The target was a cell wall hydrolase from Bacillaceae.

Target sequence: STSPNEPIQKEHVNTSPSDAEIDLLARLVRAEAQTESLEGKIAVACVVLNRVESLQFPDTIQEVIYAPGQFQPVKDGQIDKPADEESIQAVKAALTDKRQLVTGALFFYNPTIATSRWLDSRATTLVIGQHVFKK

Starting minibinder: SEEEEAIIRSYEDFLPDLDRSVAAVEAESNGKELTYSGGGDPLVLYASMRRAFRRNFERQLREARAQ

Predicted complex (target, then binder):
Amino acid sequence: STSPNEPIQKEHVNTSPSDAEIDLLARLVRAEAQTESLEGKIAVACVVLNRVESLQFPDTIQEVIYAPGQFQPVKDGQIDKPADEESIQAVKAALTDKRQLVTGALFFYNPTIATSRWLDSRATTLVIGQHVFKK
Amino acid sequence: SEEEEAIIRSYEDFLPDLDRSVAAVEAESNGKELTYSGGGDPLVLYASMRRAFRRNFERQLREARAQ
Repeated sequence: STSPNEPIQKEHVNTSPSDAEIDLLARLVRAEAQTESLEGKIAVACVVLNRVESLQFPDTIQEVIYAPGQFQPVKDGQIDKPADEESIQAVKAALTDKRQLVTGALFFYNPTIATSRWLDSRATTLVIGQHVFKK
Repeated sequence: SEEEEAIIRSYEDFLPDLDRSVAAVEAESNGKELTYSGGGDPLVLYASMRRAFRRNFERQLREARAQ
């Protein structure tokens, strides 16, 4: 079912991400989901890809990741540390056979560490490990 | 055109929902810094979303009008 906050998707603008974009996304996945399962890492990557396809977010992986206020690892510099092999594997799966793991999810959070409940009003797509994925 | 009207309706439907979301976060924050596990500030995130939405809306209208 459709979330009331789900906007119209961008027209088809699918291009394969560059190697640099894959690396950047993998670095974000490591920073956000280092202790999560492979499936949990894939889901985080999918949220970023869903954002790129959404009219609510910028057009590219880089713009989505670096937009102000989006991700803590950008703010505290963790994004600059190298990705591990499992996070790279997760990004590649998210681009291919696991692209639809969290269809429509635009947000995720760990409810045990989040200081705000503003995401509670959004529809939950899936719960994987410590993360709740929201439309 | 019909395409232009659909684009306009989608933007008009979205903006009030975004404004309600911003108001809810502002009420919850009450002067406190808020975070979620994605690490961002929700108010900054919503401001970024509004800017992206407006830019995408303007682009879609230009493209529809050029058809």

None of these binders was made or tested, so all structures and binding effects are predictions.

## D41E and M49R

The binder's D41E/M49R variant was predicted to bind worse than the start. Loop residue D41 had only grazed target G69, while M49, in helix 2, had lain against target Q56, F57 and F107. The variant could not be placed reliably. A charge among those aromatic rings may have been costly, but neither mutation was tested alone.

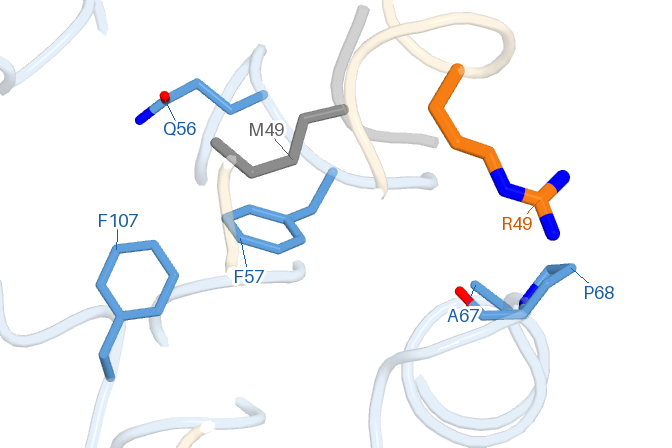
M49R overlaid on the earlier pose near target Q56, F57 and F107, with the old side chain gray, the new one orange and target residues blue. Here and below, any dashes link polar atoms that lie close in one sampled model; the discussion ignores those that don't recur across predictions.

## S21D and L45M

With S21D and L45M in place, predicted binding was stronger than for the start. In helix 1, D21 turned a marginal contact with target R122 into a salt bridge. In helix 2, the flexible M45 kept leucine's contacts with target Q70 and F107 and also reached G69 and W118. Either could have helped, and both were carried forward.

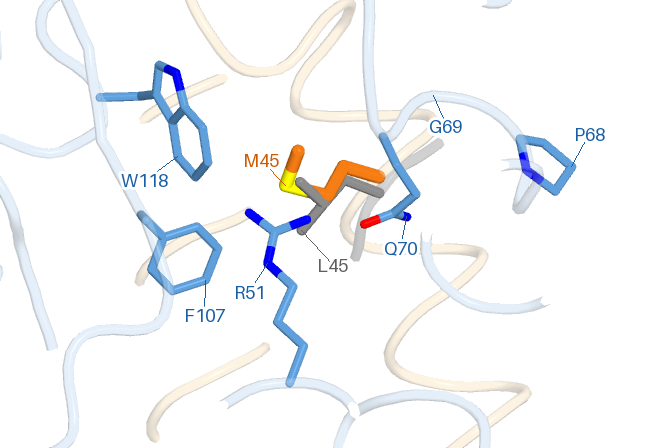
L45M with target G69, Q70, F107 and W118.

## R59A

R59A was predicted to be neutral against the best design so far and was not kept. It removed a salt bridge from helix 2 to target D59, and binder S48 lost a backbone hydrogen bond to target P68, while binder S10 gained contact with target I8. The salt bridge appeared dispensable.

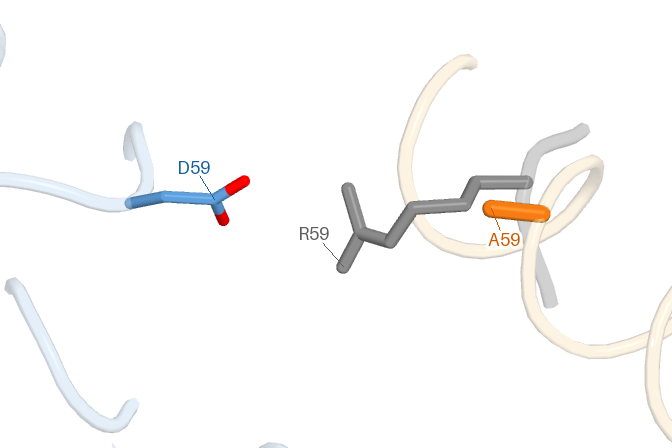
R59A with target D59.

## Y46D

Y46D was computed to bind far worse than the best design so far. The helix 2 tyrosine had rested against target W118 and hydrogen-bonded to R122. The variant had no dependable pose, but a short, charged aspartate was probably a poor cover for the tryptophan ring.

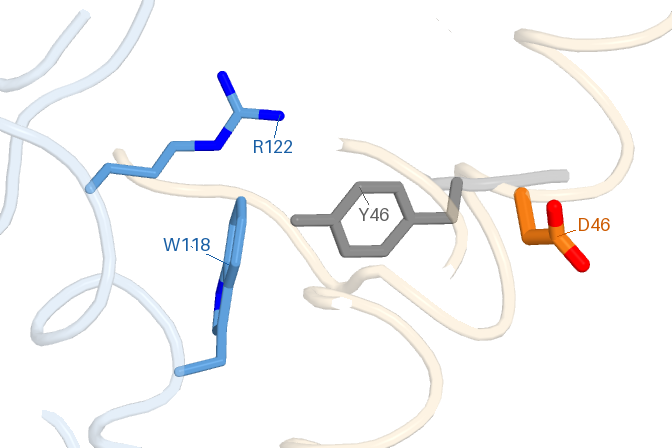
Y46D with target W118 and R122.

## T35G

With T35G, predicted binding stayed about the same, and threonine was retained. In the binder's loop, T35 had touched target T115 and formed backbone hydrogen bonds with T115 and S116. Glycine kept only a hydrogen bond from its backbone to T115, so the other contacts seemed to add little.

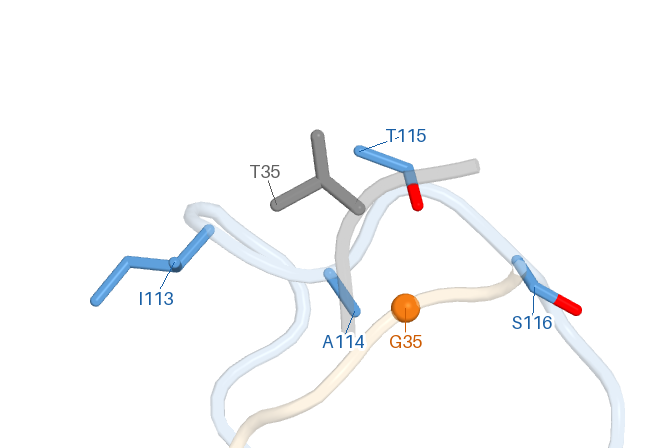
T35G with target T115 and S116.

## Y36W and P42L

Together, Y36W and P42L were predicted to be detrimental. Loop residue Y36 had contacted target S116, and P42, in helix 2, had contacted target W118. No trustworthy pose emerged. Added bulk or the loss of proline's rigidity might have disturbed the fit.

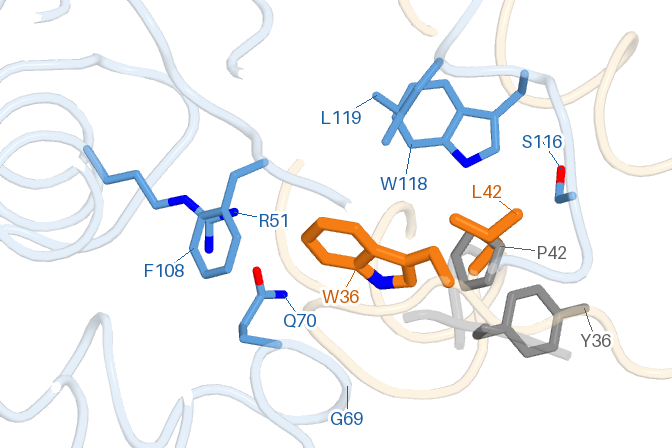
Y36W and P42L with target S116 and W118.

## V44E and R59P

The V44E/R59P design was expected to bind worse than the best design so far. In helix 2, V44 had sat against target P68 and G69, which glutamate only brushed. P59 lost the salt bridge to target D59. Since alanine had tolerated that loss, the likelier causes were poorer nonpolar contact at 44 or proline disrupting the helix.

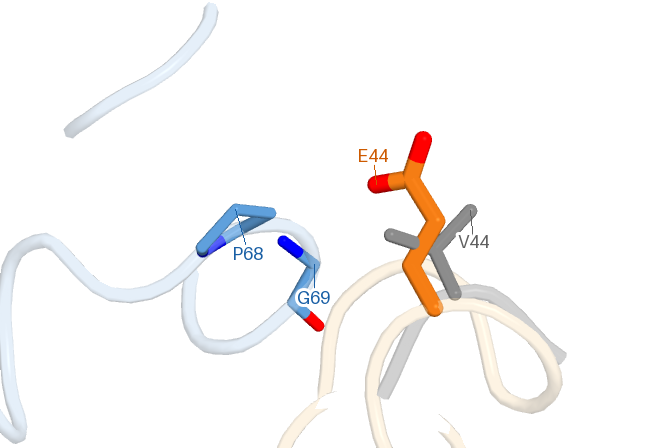
V44E with target P68 and G69.

## F53R

With F53R, predicted binding was far stronger, and this became the best design so far. Both side chains lay against target L55 and Q56 from helix 2, so the contacts did not explain the gain. Arginine may have suited this partly polar patch by offering a long hydrocarbon stem and a water-friendly tip.

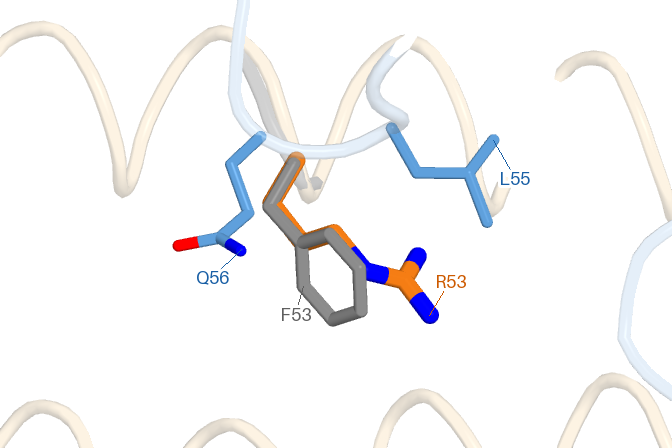
F53R with target L55 and Q56.

## L34M and R53N

L34M with R53N was predicted to be highly detrimental. In the loop, M34 touched target S116 just as leucine had. The shorter N53 kept target Q56 but lost L55, and a new backbone hydrogen bond between binder G39 and target Q70 did not compensate. Reach at 53 probably mattered, although L34M could have contributed.

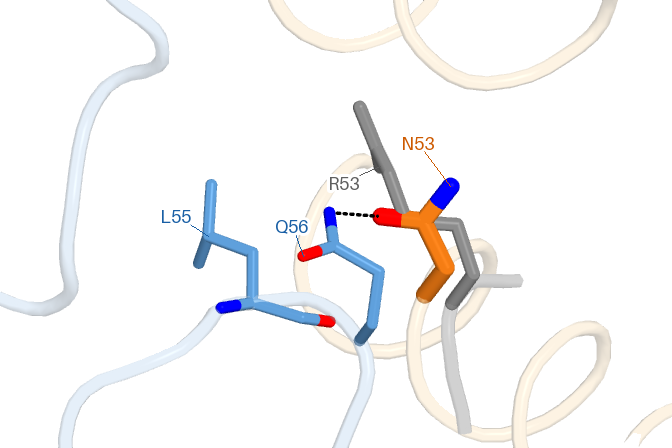
R53N with target L55 and Q56.

## F14A and A52I

The F14A/A52I design was computed to bind worse than the best design so far. A14, in helix 1, lost phenylalanine's contact with target Q56. I52 added Q56 to alanine's contacts with target F57 and P58, but binder S48 and N56 lost their hydrogen bonds to the backbone of target P68 and F57, respectively. The larger residue may have nudged helix 2 aside, though its effect was not isolated.

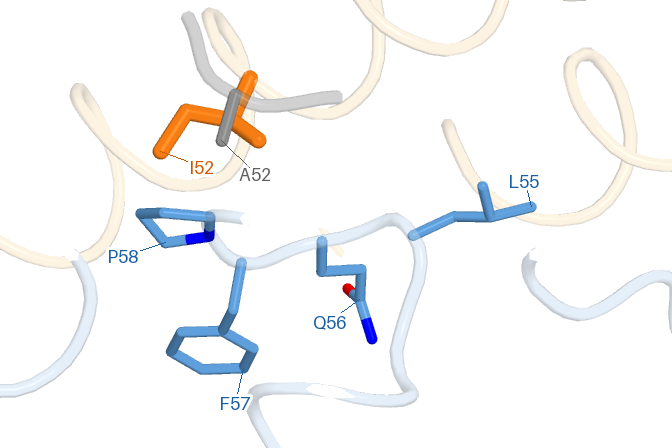
A52I with target Q56, F57 and P58.

## S48K

With S48K, predicted binding was far weaker. Serine had hydrogen-bonded from helix 2 to the backbone of target P68, whereas lysine merely leaned against that residue. Binder N56 also lost its bond to target F57, despite new hydrogen bonds in the binder's loop. Because the R59A design had lost the serine's bond harmlessly, lysine's bulk or charge was the likelier problem.

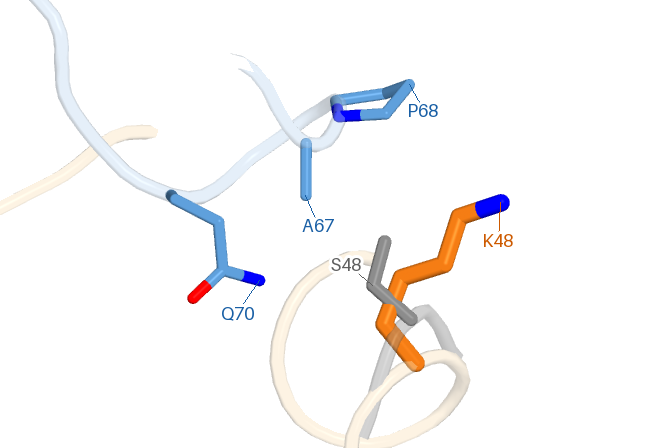
S48K with target P68.

## E3D

E3D was predicted to be neutral and was not kept. Near the start of helix 1, glutamate had touched target P7, while the shorter aspartate made no lasting contact. This edge of the interface seemed unimportant.

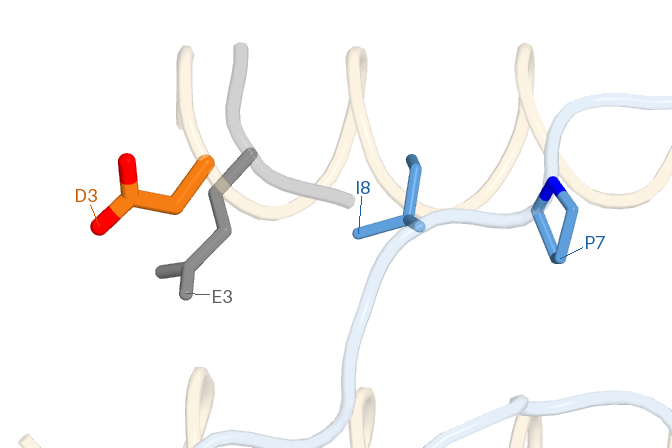
E3D with target P7 and I8.

## N56S and E63R

The N56S/E63R design was expected to bind worse than the best design so far. In helix 2, N56 had hydrogen-bonded to the backbone of target L55 and F57, and the shorter serine kept only the L55 bond. R63 came just within reach of target E11, where glutamate had made no consistent contact. The lost bond was a plausible cause, but was not tested separately.

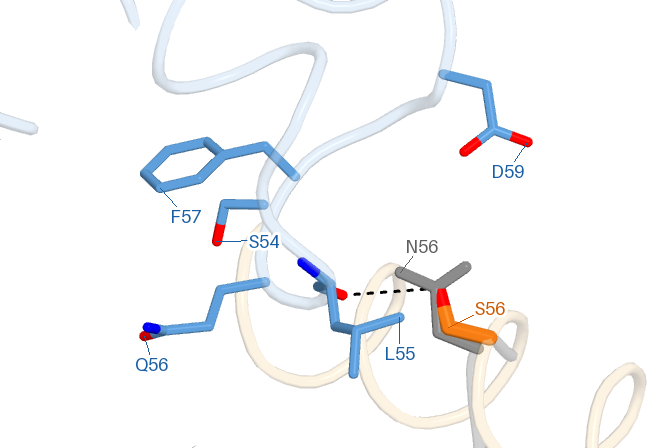
N56S with target L55 and F57.

## Y36T and Y46L

With Y36T and Y46L, predicted binding was far stronger, making this the best design so far. Loop residue T36 hydrogen-bonded to target W118, which tyrosine had simply rested against. L46 gave up hydrogen bonds to target W118 and R122 but, being nonpolar, still covered the tryptophan. Binder D21 gained contact with W118 as P42 lost it, and binder L34 and T35 gained contacts with target T115. The smaller side chains may have let the binder settle closer, with the credit belonging to the pair.

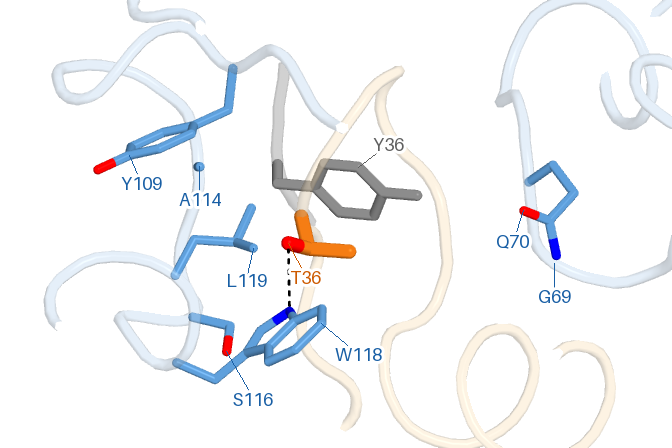
Y36T with target S116 and W118.

## A6D and M45S

A6D with M45S was predicted to be detrimental. Position 6, in helix 1, made no lasting target contact either way. S45 hydrogen-bonded to target Q70 but lost methionine's nonpolar contact with Q70 and F107. That exchange was the likelier source of the decline.

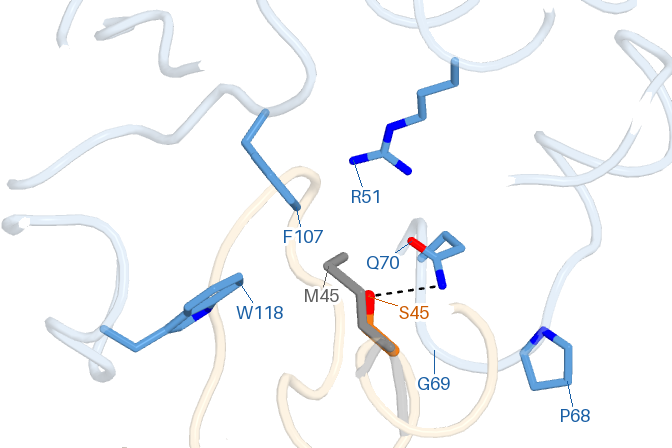
M45S with target Q70 and F107.

## G39I

G39I was computed to bind worse than the best design so far. The loop glycine had only skimmed target Q72. Isoleucine reached target L119, but binder S37 lost its hydrogen bond to target R51 and its contact with F107, and binder T35 lost a bond to the T115 backbone. The branched side chain probably distorted the loop.

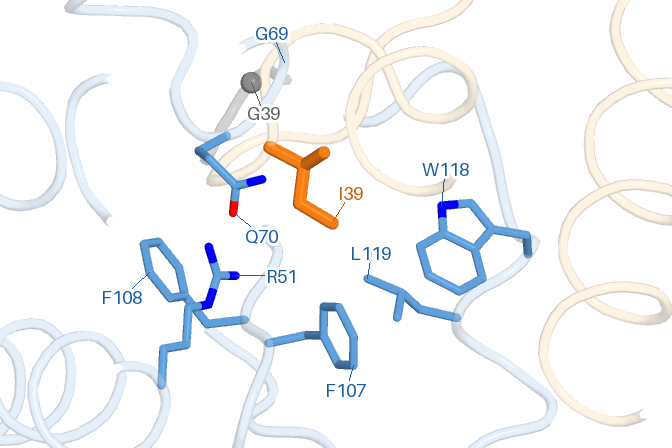
G39I with target R51, F107 and L119.

## What the predictions favored

The best design overall carried S21D, Y36T, L45M, Y46L and F53R. It was predicted to bind far better than the start, with a confidently modelled interface.

Final sequence: SEEEEAIIRSYEDFLPDLDRDVAAVEAESNGKELTTSGGGDPLVMLASMRRARRRNFERQLREARAQ

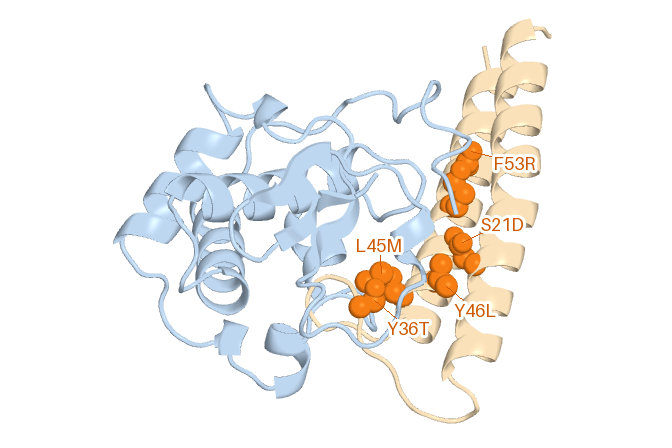
The final complex, with the target pale blue, the binder pale orange and side chains changed from the start as orange spheres.

The predictions favored nonpolar cover for the target's aromatic residues: binder V25 and L46 against W118, and M45 and M49 against F107, with M49 also meeting F57. Beside W118, the best design placed a small hydrogen-bonding threonine at 36 and an aspartate at 21 that paired with target R122, though each arrived with another mutation.

Along helix 2, the preferred residues were a long arginine at 53 over target L55 and Q56, the clearest single gain, and polar S48 and N56 bonding to the target's backbone. Better designs also kept V44, a small A52 and glycine at 39, in a loop whose backbone paired with the target's. Positions 3, 35 and 59 tolerated smaller residues.

The clearest things to avoid were aspartate at 46, lysine at 48 and isoleucine at 39. Designs with a charge at 44 or 49, or a short polar residue at 45 or 53, were also predicted to bind worse, although each carried a second mutation.